A nanobody against an Oleidesulfovibrio Hpt domain protein

The starting design was a 112-residue nanobody (VHH) that sat against a mostly helical face of an Hpt domain protein from Oleidesulfovibrio, touching it mainly through CDR2 and CDR3. Nothing was tested at the bench, so the structures and all effects on binding are a model's predictions. Both chains are numbered sequentially, without an antibody numbering scheme.

Target sequence: MATRPMELPVFAPDEAAQHLGLRREDVLYLAGMFLQDVKAWRETLETVAVQPDLLRAAAHRLKGEAANLGAQALRAAAFALESAILSGSCRVQTEELRLALLAELEAFAQEMHDGWQGKEAGVSKVTD

Starting design: EVQLVESGGGLVQAGGSLRLSCVASGIILAGNVTAWYRQPPGNERDWVATIIKGIIRAADSVKGRFTVSRDNAKNTLYLQMNSLEPEDTATYYCWDQMDDIWGQGTLVTVSS

Predicted structure:
């Protein structure tokens, strides 16, 4: 399992769009919809923290959502948590990975917030 | 078990229409990125169309002729193919991004 902090993009909309047969603006729209769910995702990850089957299921779903959004760091954190649970990792390692996933969720939300702080409502320019 | 099953392929004359179906089991399609791809004989698999949360995109070669839709109650993805051309001859596959799973494919043959 390779860990690459700071090298995995928080948001890579062009790569996601190309992979999914979507346009960049489609991925930006989906990211905006996902922002409405961030609080619910945080609460879910906290609620199921000590229930491995439910935590794995939440990580699996979040991995898929992150892939649709081009949230590569978030997807990698979700994949790592899901994989650790499936391989029977101890509670200390699983808890560290759950906290890392929460951190990437917040990093994605912050990236989208900064990108949406433009003077116009809706989609703002992204330097990519 | 997660499974995607395509159906509705067959032989059709140029200018004709077909509707393909992809029924999912073990996974719910609603809210997922799902797509149609096709593989012409002797060629690579090509993207055809994608649907996600009301967004629909299609390849330029089929735009205006093919329409993707989804019936969430039946957990089924559809591809309506109109004004078929011999170049549309291919095996058509459905794909679900969430589990990275493909169906077995359904053959469409368009005769001139």

In CDR2, the binder's T50 hydrogen-bonded to the backbone of target L20, while I52, K53 and I55 covered a hydrophobic patch made of target L22, Y29, L30 and M33. Binder R57 formed a salt bridge with target D26, although both it and framework K63 lay near the like-charged target R23. Binder V33 in CDR1 and W95 in CDR3 rested against target L20, and framework W47 against target G21. Also in CDR3, M98 lay on target R61 and G64, and D99 hydrogen-bonded to target H60. Every mutation below is in the binder, and each mutant was compared with the working design, the best found up to that point.

With I52→L, the modelled interface deteriorated sharply. Isoleucine at this CDR2 position had touched target L22 and L30. Leucine kept L30 but exchanged L22 for N68, and the neighbouring binder K53 lost L30. The two side chains are equally large and hydrophobic, so the position of the branch probably mattered to the fit.

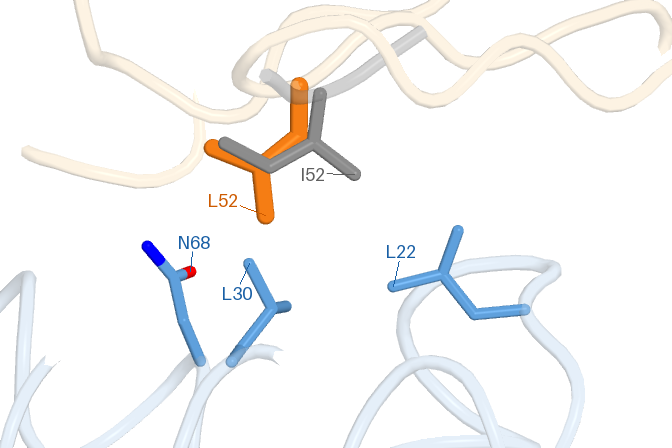
I52→L beside target L22, L30 and N68, with the old side chain in gray, the new one in orange and the target's residues in blue. Throughout, dashed lines are the polar contacts of just the one model drawn; the text counts only contacts that most of the models share.

T50→S + R57→G, both in CDR2, was predicted to be very damaging. The model could not place this mutant reliably, leaving no new contacts to examine. Serine lacks the methyl group of T50, which had lain against target L22, and glycine has nothing to replace the arginine's contacts with target L22, R23 and D26. Either loss could have been responsible.

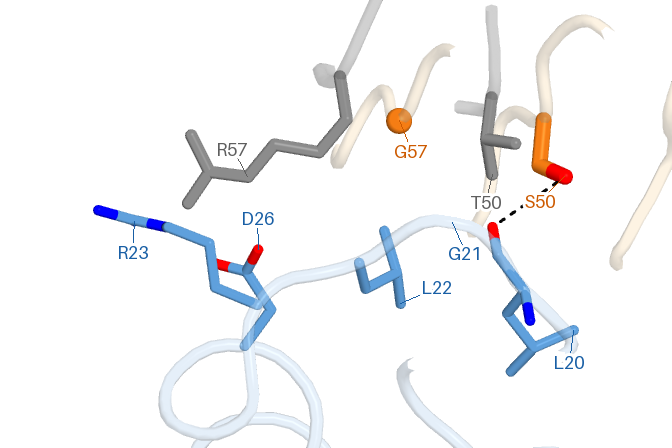
T50→S + R57→G with target L20, G21, L22, R23 and D26.

The V33→F + Q97→N mutant was expected to be a weaker binder. In CDR1, valine had touched target L20 and N68, whereas phenylalanine touched L20 and L22, and binder T50 lost its own contact with L22. In CDR3, Q97 had only grazed the target, and asparagine made a hydrogen bond to target N68. The large ring may have crowded T50, but the two mutations were not tested separately.

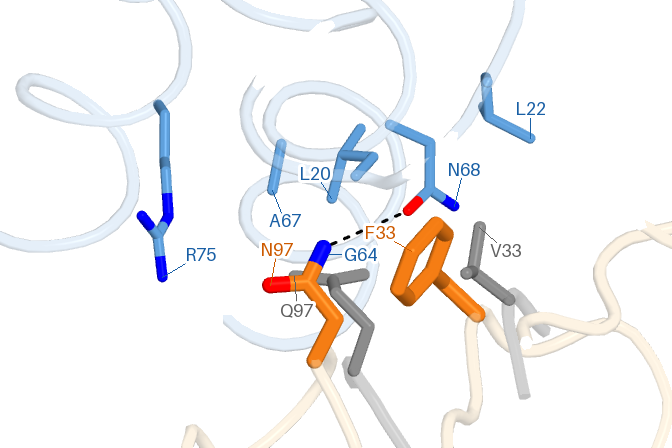
V33→F + Q97→N with target L20, L22, G64, A67 and N68.

T50→I + Q97→E was predicted to bind far more weakly, and its position on the target was uncertain. Isoleucine removed the hydroxyl that had bonded to the backbone of target L20. Glutamate introduced a charge where Q97 had skimmed the uncharged target L20, G64, A67 and N68. Both are plausible costs.

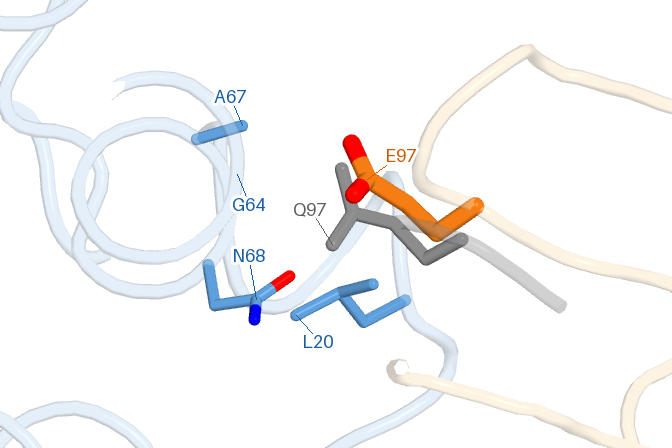
Q97→E with target L20, G64, A67 and N68.

The modelled interface improved with M98→Q. Methionine at this CDR3 position had simply rested on target R61 and G64. Glutamine still lay against R61, and it also hydrogen-bonded to that residue and to the backbone of target H60. An amide of similar length apparently suited this polar stretch of helix better. The mutant became the working design, in which binder Q97 also touched target L20 and bonded to N68, and binder N32 bonded to target R61.

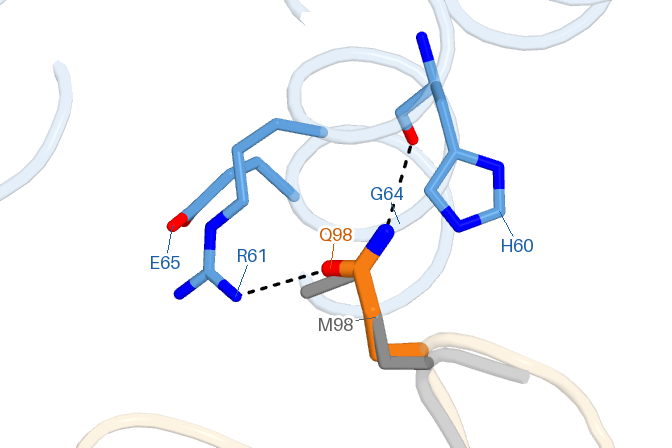
M98→Q with target H60, R61, G64 and E65.

T50→V was predicted to be harmful. Valine has nearly the shape of threonine but no hydroxyl, so the bond to the backbone of target L20 disappeared, and the side chain only brushed target L20, G21 and L22. Binder I52 gained a contact with target N68, while Q97 lost its hold on L20 and N68. The result suggested that the hydroxyl helped fix the binder against this end of the target helix.

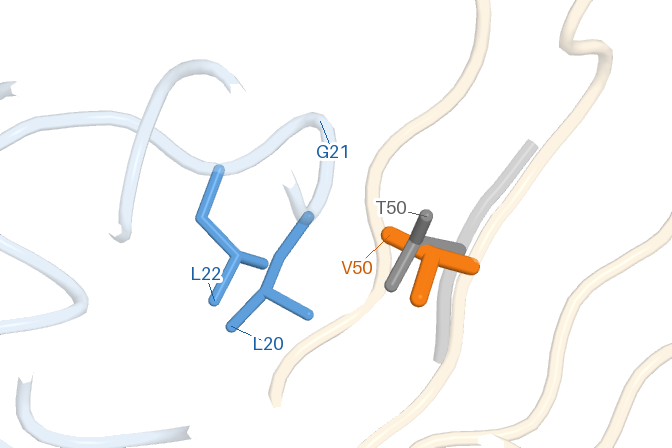
T50→V with target L20, G21 and L22.

R57→D gave a mutant expected to be a much weaker binder, for which the model found no dependable placement. Arginine had reached along target L22 and R23 to pair with D26. Aspartate might seem a good partner for R23, but it is much shorter and would probably be repelled by D26.

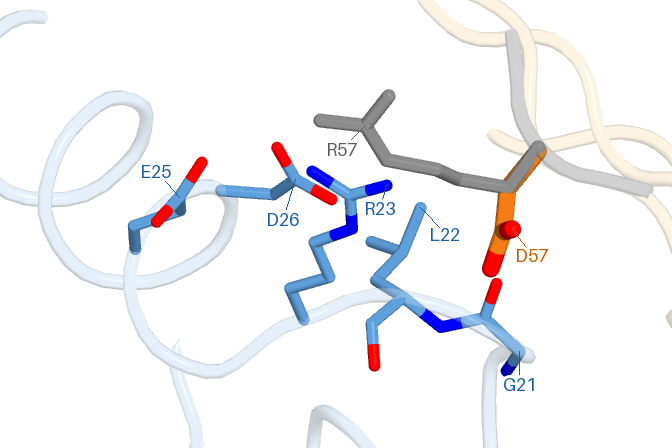
R57→D laid onto the earlier design's pose, with target L22, R23, E25 and D26.

The modelled interface deteriorated badly with Q97→I. Isoleucine kept the contact with target L20 but could not make glutamine's hydrogen bond to N68. Binder I52 and Q98 picked up target N68 and G64 respectively, while binder N32 lost its bond to R61, T50 lost L22 and R57 lost R23. Such scattered changes suggested that a branched, nonpolar residue here shifted the way the whole binder sat.

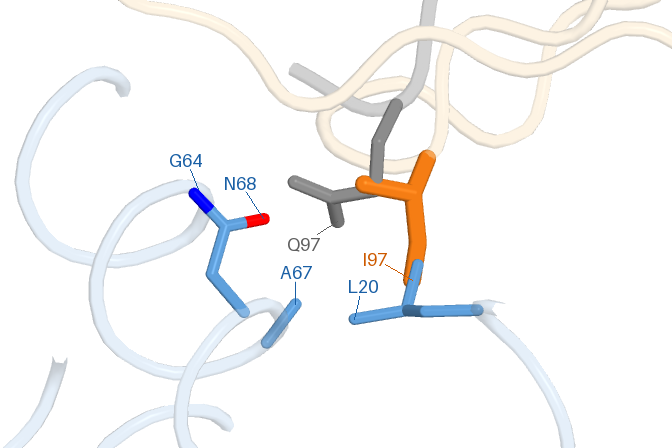
Q97→I with target L20, G64, A67 and N68.

R57→P + W95→D was predicted to be severely damaging, and no reliable complex emerged. Proline could not reproduce the salt bridge to target D26 and may have strained the binder's backbone. Aspartate put a small, charged group where the CDR3 tryptophan had covered target H19 and L20. How the harm divided between them was unknown.

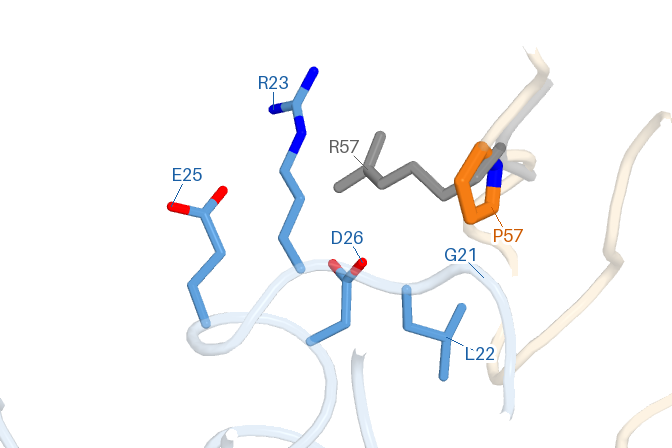
R57→P laid onto the earlier design's pose, with target L22, R23, E25 and D26.

K53→Y + D99→E was predicted to be advantageous. Tyrosine touched target L30 and M33, as lysine had, but offered these hydrophobic residues a ring in place of a charged chain. Glutamate kept the hydrogen bond to target H60 and, being one carbon longer, also lay against it. Binder I55 lost target L30, and Q97 lost L20. Either mutation could have supplied the net gain, and both passed into the working design.

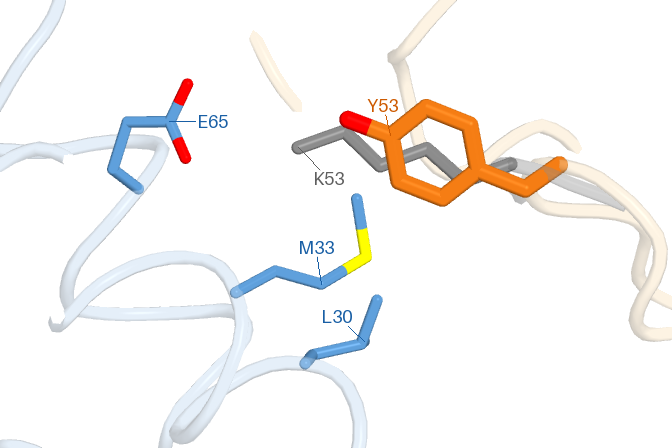
K53→Y with target L30, M33 and E65.

With R57→L, the binder was predicted to bind much more weakly and could not be positioned with any certainty. Leucine might have suited target L22, but it has no polar tip for D26. Hydrophobic contact alone appeared insufficient at this position.

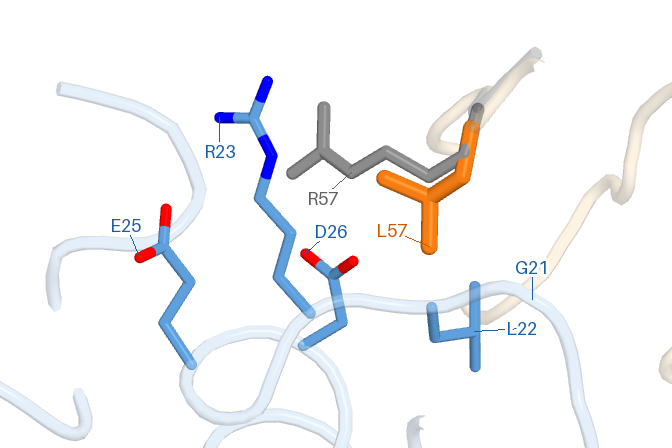
R57→L laid onto the earlier design's pose, with target L22, R23, E25 and D26.

N32→D + Q98→D was predicted to be very harmful. In CDR1, D32 turned the asparagine's hydrogen bond with target R61 into a salt bridge. D98, however, lost the glutamine's contacts with target H60 and R61, bonded to N68 instead and lay near the like-charged E65. Binder Q97 lost its bond to N68, and E99 no longer rested against H60. The disruption centred on CDR3, which made D98 the likelier cause.

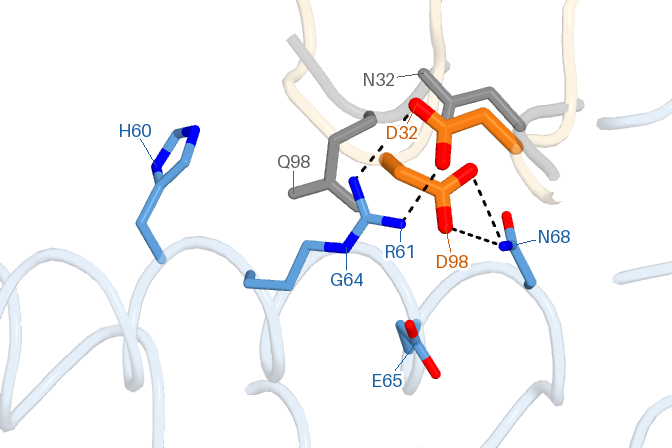
N32→D + Q98→D with target H60, R61, G64, E65 and N68.

V33→L + R57→Q was expected to make a stronger binder. Leucine kept valine's contacts with target L20 and N68 and also reached L22. Glutamine still lay along target L22 and R23 and replaced the salt bridge to D26 with a hydrogen bond, with no positive charge next to R23. Binder I55 regained target L30, while I52 lost L22 and Q98 lost its hydrogen bond to R61. Fuller packing and reduced repulsion may each have contributed, and the pair was carried forward in the working design.

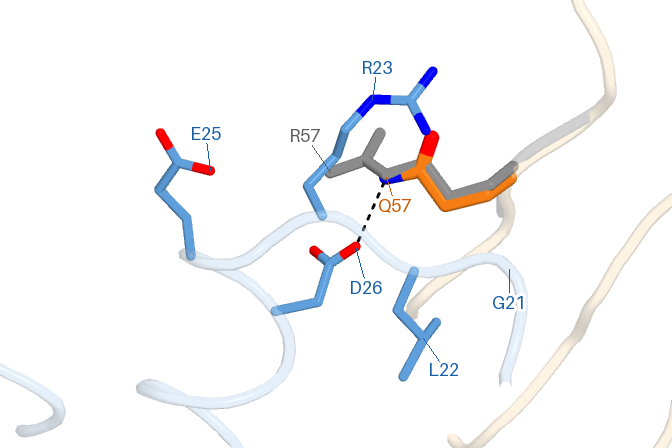
R57→Q with target G21, L22, R23, E25 and D26.

Under Q57→K the modelled interface deteriorated greatly. Lysine kept target L22 and formed a salt bridge with D26, but it brought a positive charge back near R23 and no longer lay against that residue. Binder L33 also lost target L22. Arginine had been workable here with the same charge, so repulsion was probably only part of the explanation, and lying along R23 may have mattered too.

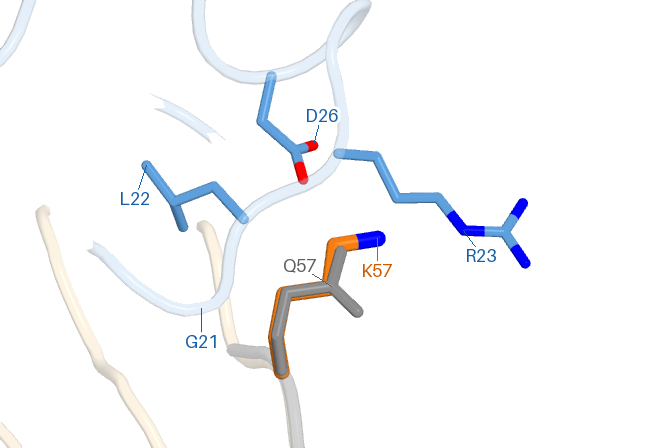
Q57→K with target G21, L22, R23 and D26.

G31→N + N32→D was predicted to be tolerated, with no real gain or loss. G31 had only grazed target R61, and N32 had hydrogen-bonded to it. Neither replacement kept a steady contact with the target, which suggested that this part of CDR1 contributed little. The working design was unchanged.

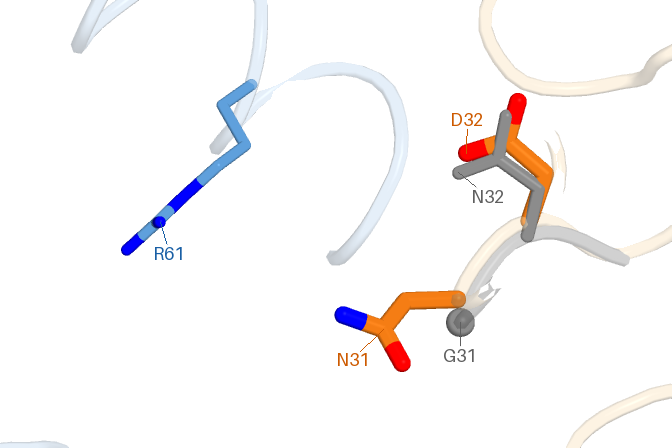
G31→N + N32→D with target R61.

Y53→F was predicted to be harmless but no improvement. Phenylalanine covered target L30 and M33 just as tyrosine had, so the hydroxyl seemed dispensable on this hydrophobic patch. The working design kept tyrosine.

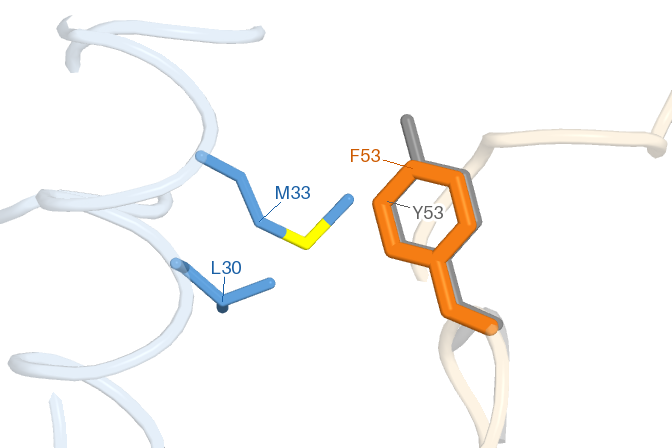
Y53→F with target L30 and M33.

The N32→S + I55→W mutant was expected to be a far weaker binder, and the model did not settle on a position for it. N32 had bonded to target R61, and I55 in CDR2 had fitted against target D26 and L30. Since the R61 bond had already proved expendable in one mutant, the bulk of tryptophan was the more likely problem, although it was not tested alone.

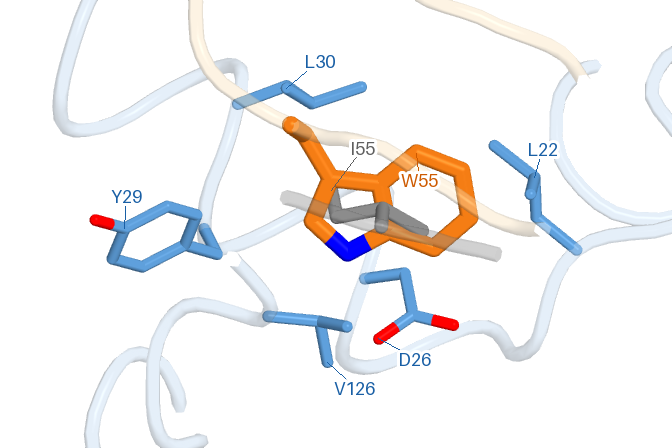
I55→W with target L22, D26, Y29 and L30.

I55→K + E99→M was predicted to be highly damaging, again without a trustworthy placement. Lysine might have paired with target D26, but it put a charge beside L30 where isoleucine had been. Methionine removed the carboxylate that had bonded to target H60. The two effects could not be separated.

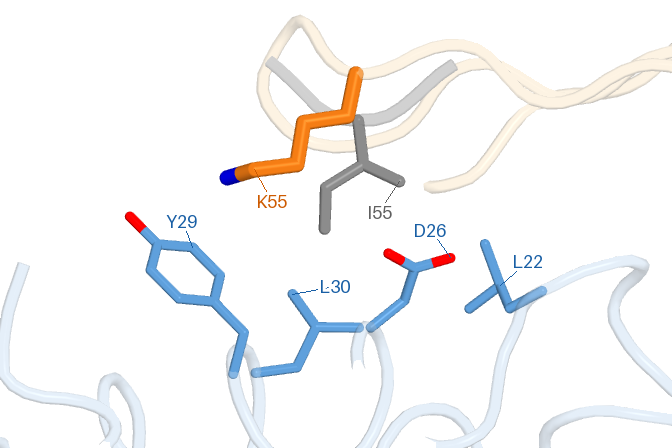
I55→K laid onto the earlier design's pose, with target L22, D26, Y29 and L30.

The best design overall carried V33→L + K53→Y + R57→Q + M98→Q + D99→E. It was predicted to bind far more tightly than the starting design, and its interface was modelled with confidence.

Final design: EVQLVESGGGLVQAGGSLRLSCVASGIILAGNLTAWYRQPPGNERDWVATIIYGIIQAADSVKGRFTVSRDNAKNTLYLQMNSLEPEDTATYYCWDQQEDIWGQGTLVTVSS

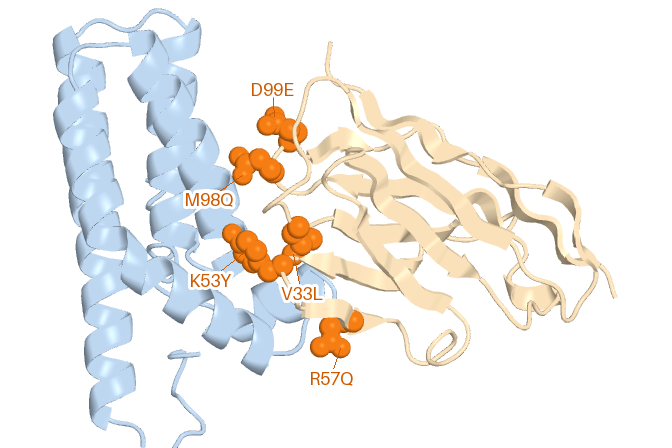
The whole final complex, with the target in pale blue, the binder in pale orange and the side chains that differ from the start as orange spheres.

Overall, the predictions favored closely fitting hydrophobic side chains over target L20, L22, L30 and M33. The best design supplied leucine at binder position 33, isoleucine at 52 and 55, tryptophan at 95 and a ring at 53, where tyrosine and phenylalanine served equally. Around these, the predictions favored specific polar groups: threonine at 50 for the backbone of target L20, and at 57 a long polar side chain that lay along R23 and bonded to D26, with glutamine in the best design. Against the helix bearing target H60 to N68, they favored glutamine at binder 97 and 98, accompanied by glutamate at 99. Binder 31 and 32 appeared more forgiving.

The predictions argued against leucine at 52, nonpolar residues at 50 or 97, and aspartate, leucine or lysine at 57. On the weaker evidence of paired mutations, they also discouraged phenylalanine at 33, bulk or charge at 55, aspartate at 95 or 98, and methionine at 99. Mutants that gained a salt bridge while losing neighbouring contacts were predicted to bind more weakly, so fit and well-placed hydrogen bonds appeared to count for more on this target than added charge pairs.